# Side-chain changes in a minibinder against glutamate-ammonia-ligase adenylyltransferase

The target is glutamate-ammonia-ligase adenylyltransferase from Pseudomonadota.

Target sequence: MAHFTLKKPYWLLIFLLGVIALDWYIRSPDSTARHITHVLQDKGSPQLKAYPYQFWVMKVDHGVATLSTPRNTDVPAAKMLAALYPKLDTQNPNDPAFQAAEHQLAAVQGEARAIVLSQPGITEVQWGLDKDWLHAHFIELPEDRPPTN

Starting binder sequence: SPEIERMRHIAKYSEHGMVYNWIAAGVEILEEEASREATIDIIRIKIAVHEAMYGPQLRPLVDILKRILAELEQ

Predicted structure:
């Protein structure tokens, strides 16, 4: 070969390096939020660790931690639970399996909040809607913005 | 690929849309131009870096990559 050209393995390396650079750009989350998220993963009960939705701390600002949630007033528990458990009858509020799923969600959210609130320097926990997770499950939000490309 | 379509759907709305689009394009290139073994290796590296450095941030992306990896390893 008279010219050394970029081969398929080097395309893959460039892709990997570009992805790492983009990750570095996005990695502005404060280190306290990341640390507390790891505490959730490490110290959570088996119920929290096994729960299909993994809670994470989105930011910490002057002692106020923003903890992720897959639900709020616009995305009720029934909608996110239907996404997690497609066989669940969320249309019947008296269905025992649906009620059990709601109780489990409340329990894991309460545990996650308690762990975050127990961390040094945290005085308050507020909830932040996990929009990427909702969109990954094709749940539309009322305030959905134009594509962010 | 249904998983690539999922990444592109998320990207339409996410504040991290550039990352999702970049990964989707990279997986398409890998699927068309790379060996199966090389594609597996690179996806594993990406998953490991995300889990080690970022925790569950961008968890939907990691879940998608794990599903793609599982399909490739069949």

Every structure and outcome described here is a computed prediction, and none is an experimental measurement.

## Round 1: K46I

What effect does the binder change K46I have on affinity for the target?

Result: Predicted affinity increases greatly. K46, in helix 3, has no lasting target contact, whereas I46 rests against target L13 and L16. The binder shifts position, and its M18, I23 and I42 gain contacts with target D23, I20 and L13, respectively. Replacing a charge with a hydrophobic side chain probably lets the binder settle against these leucines. K46I is carried forward, and this variant becomes the working design.

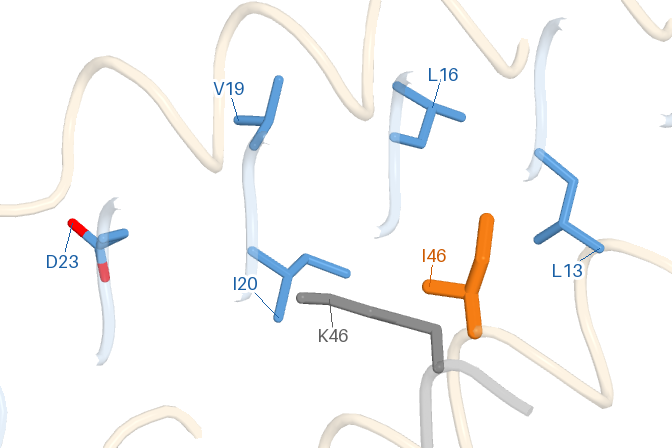
K46I, with the old side chain in gray, the new one in orange, and target L13, L16, V19, I20 and D23 in blue. Only one of the repeated predictions is pictured each time, with dashes for its possible hydrogen bonds; only those that persist from model to model count as bonds in the text.

## Round 2: M18Y

Which direction does binding move with M18Y?

Result: Nowhere; predicted binding stays flat. In helix 2, M18 lies against target V19, L22 and D23. Tyrosine keeps V19 and D23 and adds hydrogen bonds to D23, but gives up L22. Binder P56 and P60 also lose contact with target Q41 and A136, so gains and losses may cancel. The working design keeps M18.

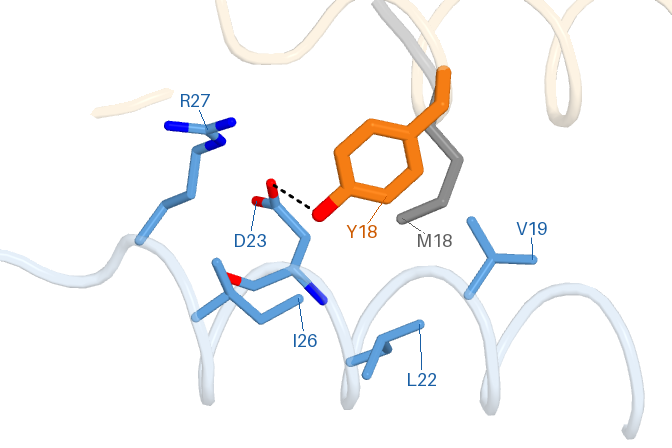
M18Y beside target V19, L22 and D23.

## Round 3: Q57L

After Q57L, does the binder hold the target more or less tightly?

Result: Apparently neither; modelled binding looks unchanged. Loop residue Q57 sits against target P29 and W56, while leucine only grazes target S28 and P29. Binder M18 loses its contact with target D23, and binder Y54 its hydrogen bonds to target D23 and W24. The contacts do not explain why these losses are tolerated. Q57 stays.

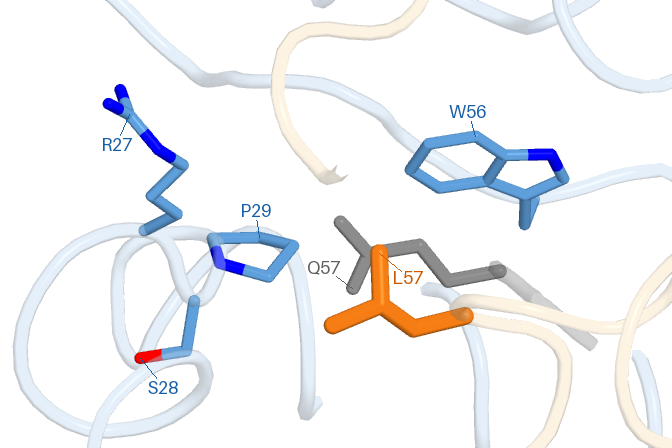
Q57L with target S28, P29 and W56.

## Round 4: G26M

Is the G26M variant worth synthesizing if the goal is tighter binding?

Result: No, it is predicted to bind worse. G26, in helix 2, scarcely reaches target L12 and L16, and methionine presses against both. Binder V19 gains target I20, but binder M18 loses target L22 and D23, and binder I23 loses target I20. The extra bulk may disturb the fit along the helix. G26 is retained.

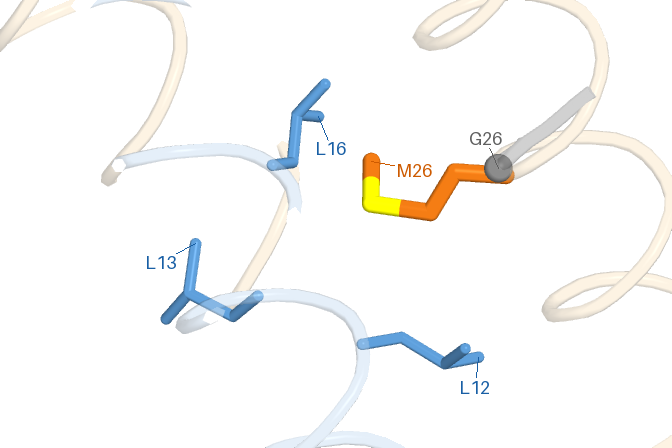
G26M beside target L12, L13 and L16.

## Round 5: I45L

Does the I45L variant show enhanced affinity over the working design?

Result: No, computed affinity is diminished. Both side chains reach from helix 3 to target L13, so the contacts do not account for the drop. Isoleucine branches closer to the backbone, a shape that may fit better here. I45 remains.

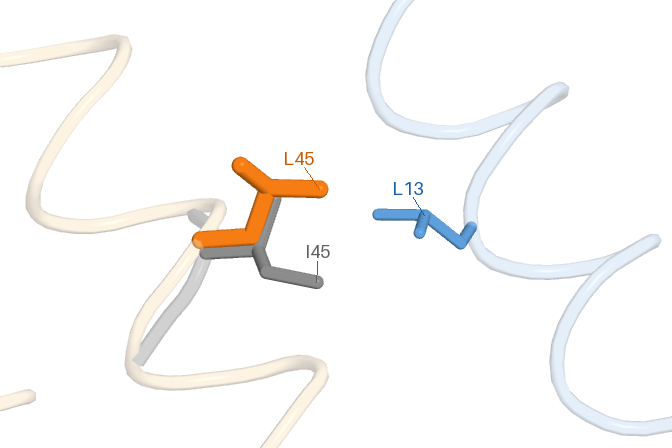
I45L next to target L13.

## Round 6: A38I

How does A38I affect affinity for the target?

Result: There is no discernible effect on predicted affinity. A38, in helix 3, brushes target L6, P9 and Y10. Isoleucine makes fuller contact with P9, but binder I46 loses target L16, possibly offsetting the gain. The change is not adopted.

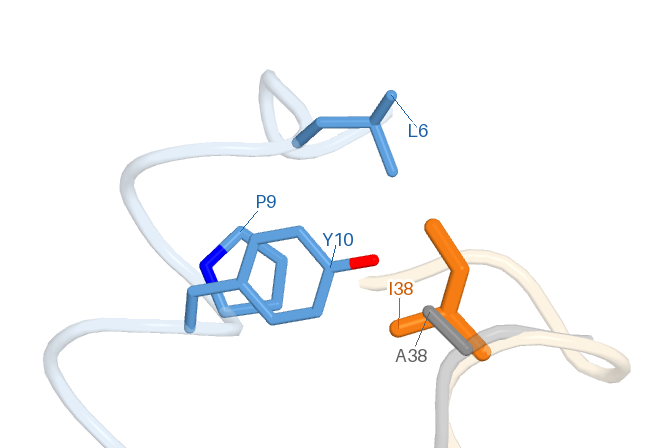
A38I with target L6, P9 and Y10.

## Round 7: I10V

Which way does I10V move binding?

Result: Upward, in the prediction. Valine in helix 1 touches the same target residues as isoleucine: D132, H135 and A136. Elsewhere, binder P60 loses contact with target A136. The contacts offer no clear reason for the gain, though a side chain one carbon smaller may sit more comfortably against this target helix. I10V joins K46I in the working design.

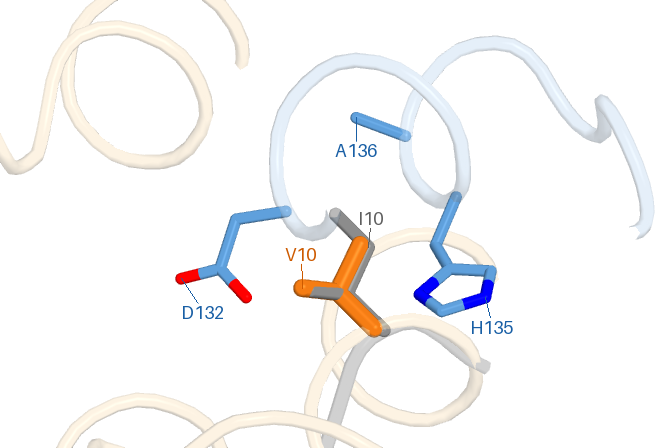
I10V beside target D132, H135 and A136.

## Round 8: R59Q

Does R59Q make the binder grip more or less firmly?

Result: Neither, it seems; predicted binding is unchanged. R59, in helix 4, forms a hydrogen bond with target Q54. Glutamine lies against Q54 and bonds to the target backbone at P52 and Q54, suggesting that a neutral polar group serves as well as a charged one. R59 stays.

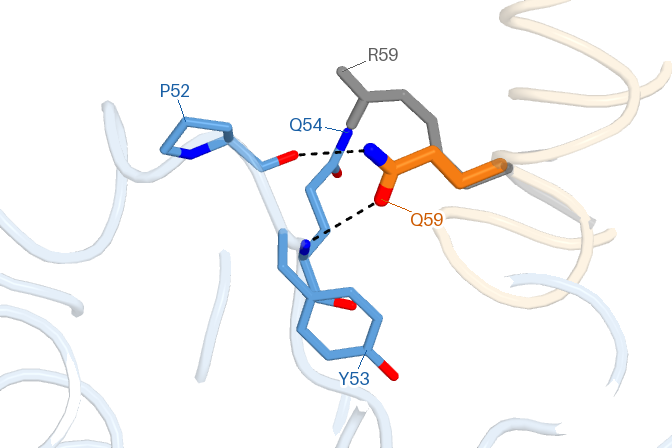
R59Q with target P52, Y53 and Q54.

## Round 9: D41E

Would D41E be worth making for tighter binding?

Result: Probably not; computed binding looks the same. D41, in helix 3, only skims target Y10. The longer glutamate rests against that tyrosine and forms a hydrogen bond with it, but ordering a more flexible side chain may cost as much as the contact returns. D41 is kept.

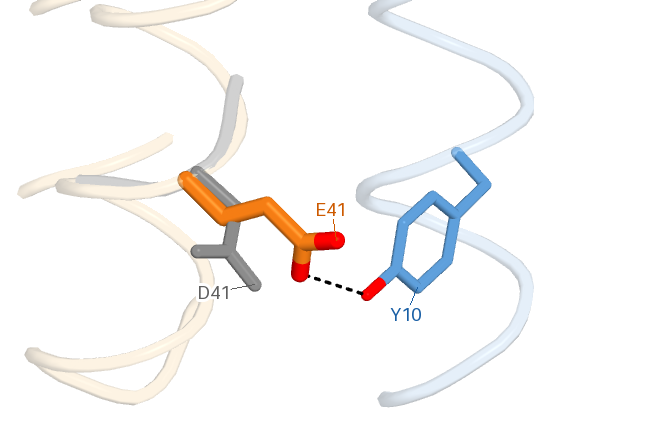
D41E next to target Y10.

## Round 10: L58A

Does L58A raise affinity above that of the working design?

Result: No, predicted affinity is comparable. Loop residue L58 has only a marginal contact with target D132, and alanine has no persistent partner. Binder I46 gains contact with target L13. The leucine at position 58 appears to contribute little to the interface, but the working design keeps it.

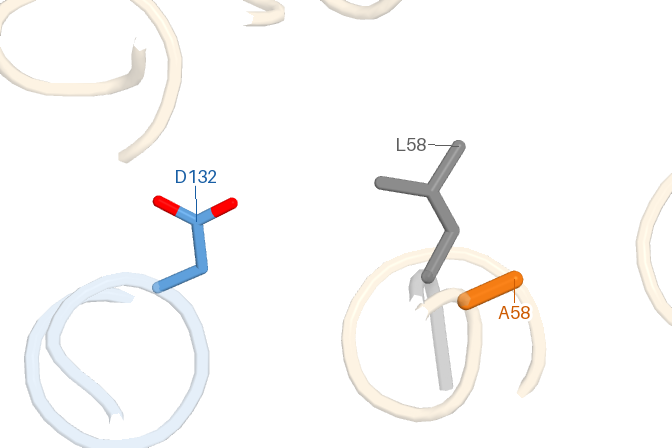
L58A with target D132.

## Round 11: Q57R

What does Q57R do to affinity?

Result: Modelled affinity shows no discernible change. Both side chains lean on target W56, and arginine adds a hydrogen bond to the backbone of target M58. With leucine also making no difference in round 3, this loop position seems tolerant of quite different chemistries. Q57 remains.

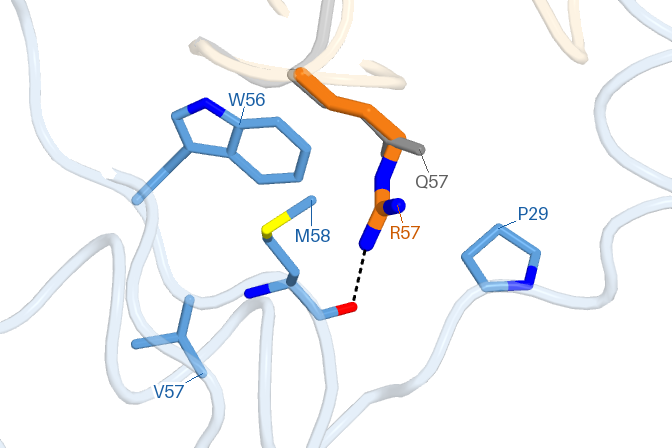
Q57R beside target P29, W56 and M58.

## Round 12: H16D

In which direction does binding go with H16D?

Result: Downward, as computed. Loop residue H16 lies against target D23 and R27 and forms a hydrogen bond with D23. Aspartate makes a salt bridge with R27, but brings negative charge close to target D23 and D132. That repulsion probably outweighs both the bridge and a new contact between binder A38 and target P9. H16 stays.

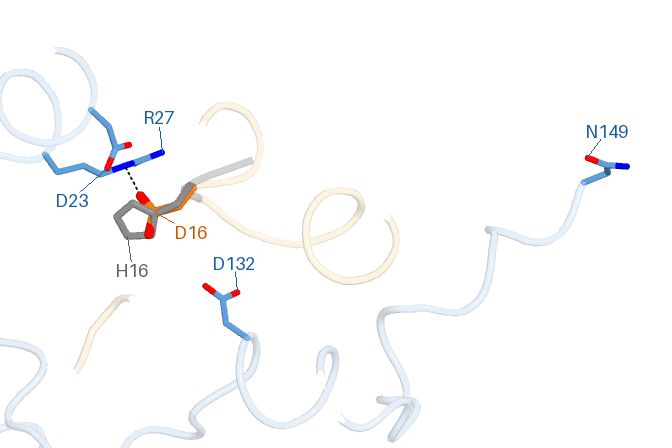
H16D among target D23, R27 and D132.

## Round 13: A38E

After A38E, does the binder bind more or less avidly?

Result: More avidly, the prediction suggests. Like alanine, glutamate in helix 3 only brushes target P9 and Y10. Elsewhere, binder E15 gains target R27 and binder I46 gains target L13, while binder M18 loses target D23. Local contacts do not explain the improvement. Since isoleucine brings no benefit here, longer-range attraction to target K7 and K8 is one possibility. A38E enters the working design.

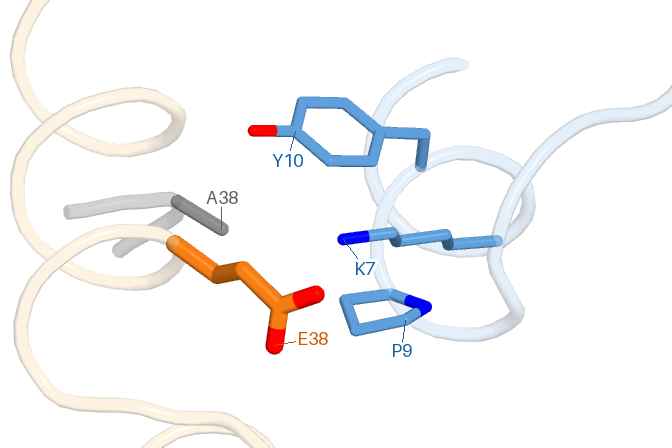
A38E with target K7, P9 and Y10.

## Round 14: R6I

Is R6I worth synthesizing in pursuit of higher affinity?

Result: No, it is expected to bind worse. R6, in helix 1, lies against target A136 and F138 and donates a hydrogen bond to the A136 backbone. Isoleucine keeps both neighbors but cannot make that bond, a likely cause of the decline. Binder E15 also loses target R27, although binder M18 and E38 gain target D23 and Y10. R6 is retained.

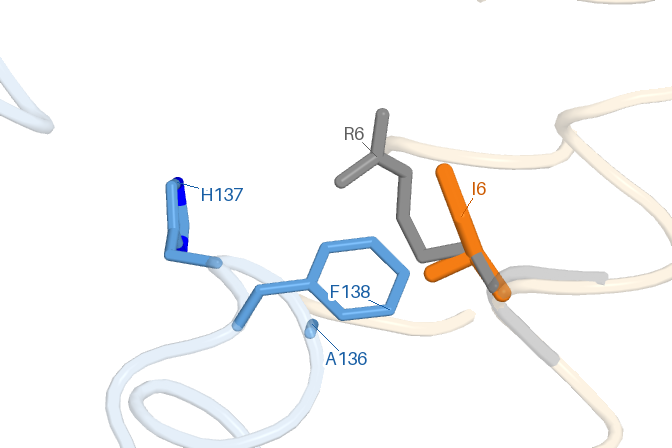
R6I beside target A136, H137 and F138.

## Round 15: W22S

Does W22S enhance affinity relative to the working design?

Result: No, the two are predicted to be comparable. W22, in helix 2, covers target F15 and V19. Serine keeps only V19, and binder I23 loses target L16. The large ring apparently adds little, for reasons the contacts leave unclear. W22 remains.

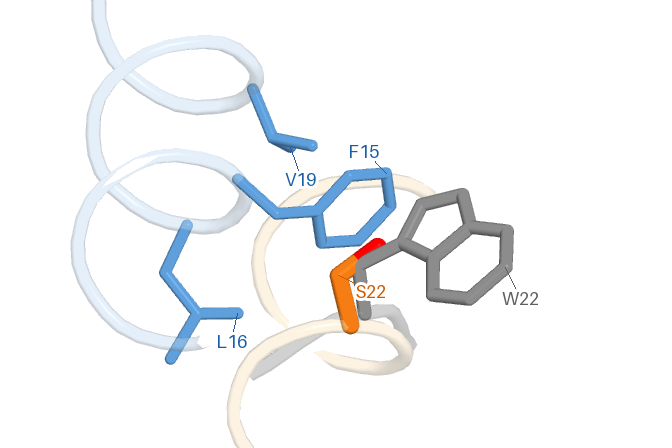
W22S with target F15, L16 and V19.

## Round 16: H50W

How does affinity respond to H50W?

Result: No discernible effect is predicted. H50, in helix 3, rests on target I20, whereas tryptophan finds no stable target contact. The histidine contact may therefore be a minor one. The working design keeps H50.

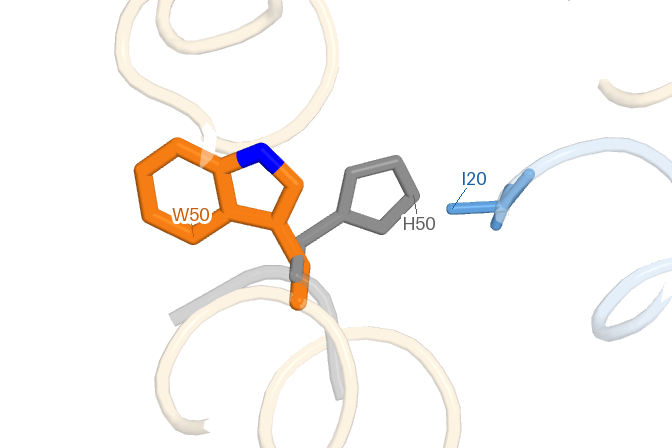
H50W with target I20.

## Round 17: I23L

Which way does binding shift with I23L?

Result: Computed binding stays level. Either side chain reaches from helix 2 to target L16. This hydrophobic contact seems indifferent to branching, unlike the one at binder position 45. I23 stays.

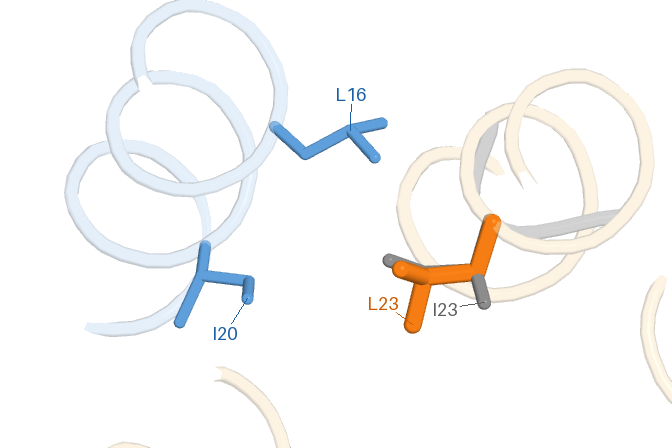
I23L beside target L16 and I20.

## Round 18: H16R

With H16R, is the target held more or less tightly?

Result: Apparently neither; predicted binding looks unchanged. Arginine replaces the loop histidine's hydrogen bond to target D23 with a salt bridge, stays against target R27 and bonds to its backbone. Binder V19 gains target V19, while binder E15 loses target R27. Taken with H16D, this suggests that the site accepts a partner for D23 but disfavors another acid. H16 is kept.

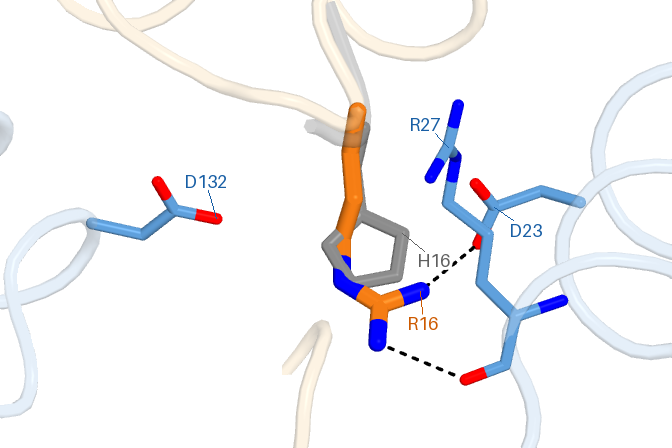
H16R among target D23, R27 and D132.

## Round 19: A34Q

Is A34Q worth making if tighter binding is the aim?

Result: No, its predicted binding is weaker. Alanine and glutamine at this loop position both touch target P9, so the contacts leave the loss unexplained. A small nonpolar side chain may suit the proline ring better than a long polar one. A34 remains.

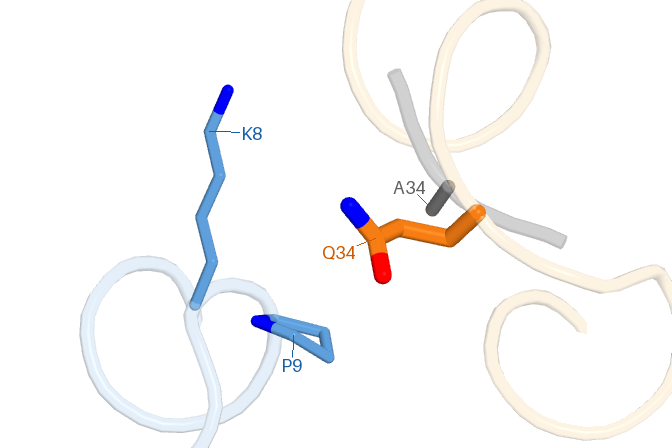
A34Q next to target K8 and P9.

## The resulting design

The best design of the series carries K46I, I10V and A38E. It is predicted to bind far better than the starting binder, and its interface is modelled with confidence.

Final binder sequence: SPEIERMRHVAKYSEHGMVYNWIAAGVEILEEEASREETIDIIRIIIAVHEAMYGPQLRPLVDILKRILAELEQ

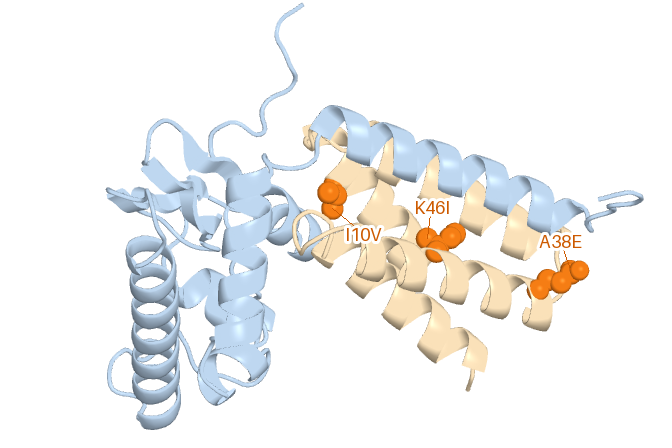
The whole final complex, with the target in pale blue, the binder in pale orange, and the side chains from I10V, A38E and K46I as orange spheres.

## What this target wants from a binder

Above all, the predictions favor a hydrophobic face along the target helix that runs from P9 to W24. Binder I42, I45 and I46 gather around target L13, while binder I29 and L30 meet target L12. Binder I23, V49 and M53 extend the surface to target L16, L17 and W24. Isoleucine in place of lysine at binder position 46 gives the largest predicted gain. Shape and size count too: the binder fares better with isoleucine than leucine at 45, glycine than methionine at 26, and alanine than glutamine at 34. Glutamate is favored at 38, for uncertain reasons.

At a second patch, target D132 to F138 meets binder R6, H9, V10, Y13, S14 and P60. Here the predictions favor valine over isoleucine at 10, and arginine at 6, probably for its hydrogen bond to the target backbone. Binder position 16 does about equally well with histidine or arginine, both of which pair with target D23.

The predictions argue against lysine facing the target's leucines, an acid near target D23 and D132, and the bulkier side chains tried at binder positions 26 and 34. They also give little reason to pursue contacts for their own sake, since added hydrogen bonds at binder positions 18, 41, 57 and 59 leave computed binding about where it is.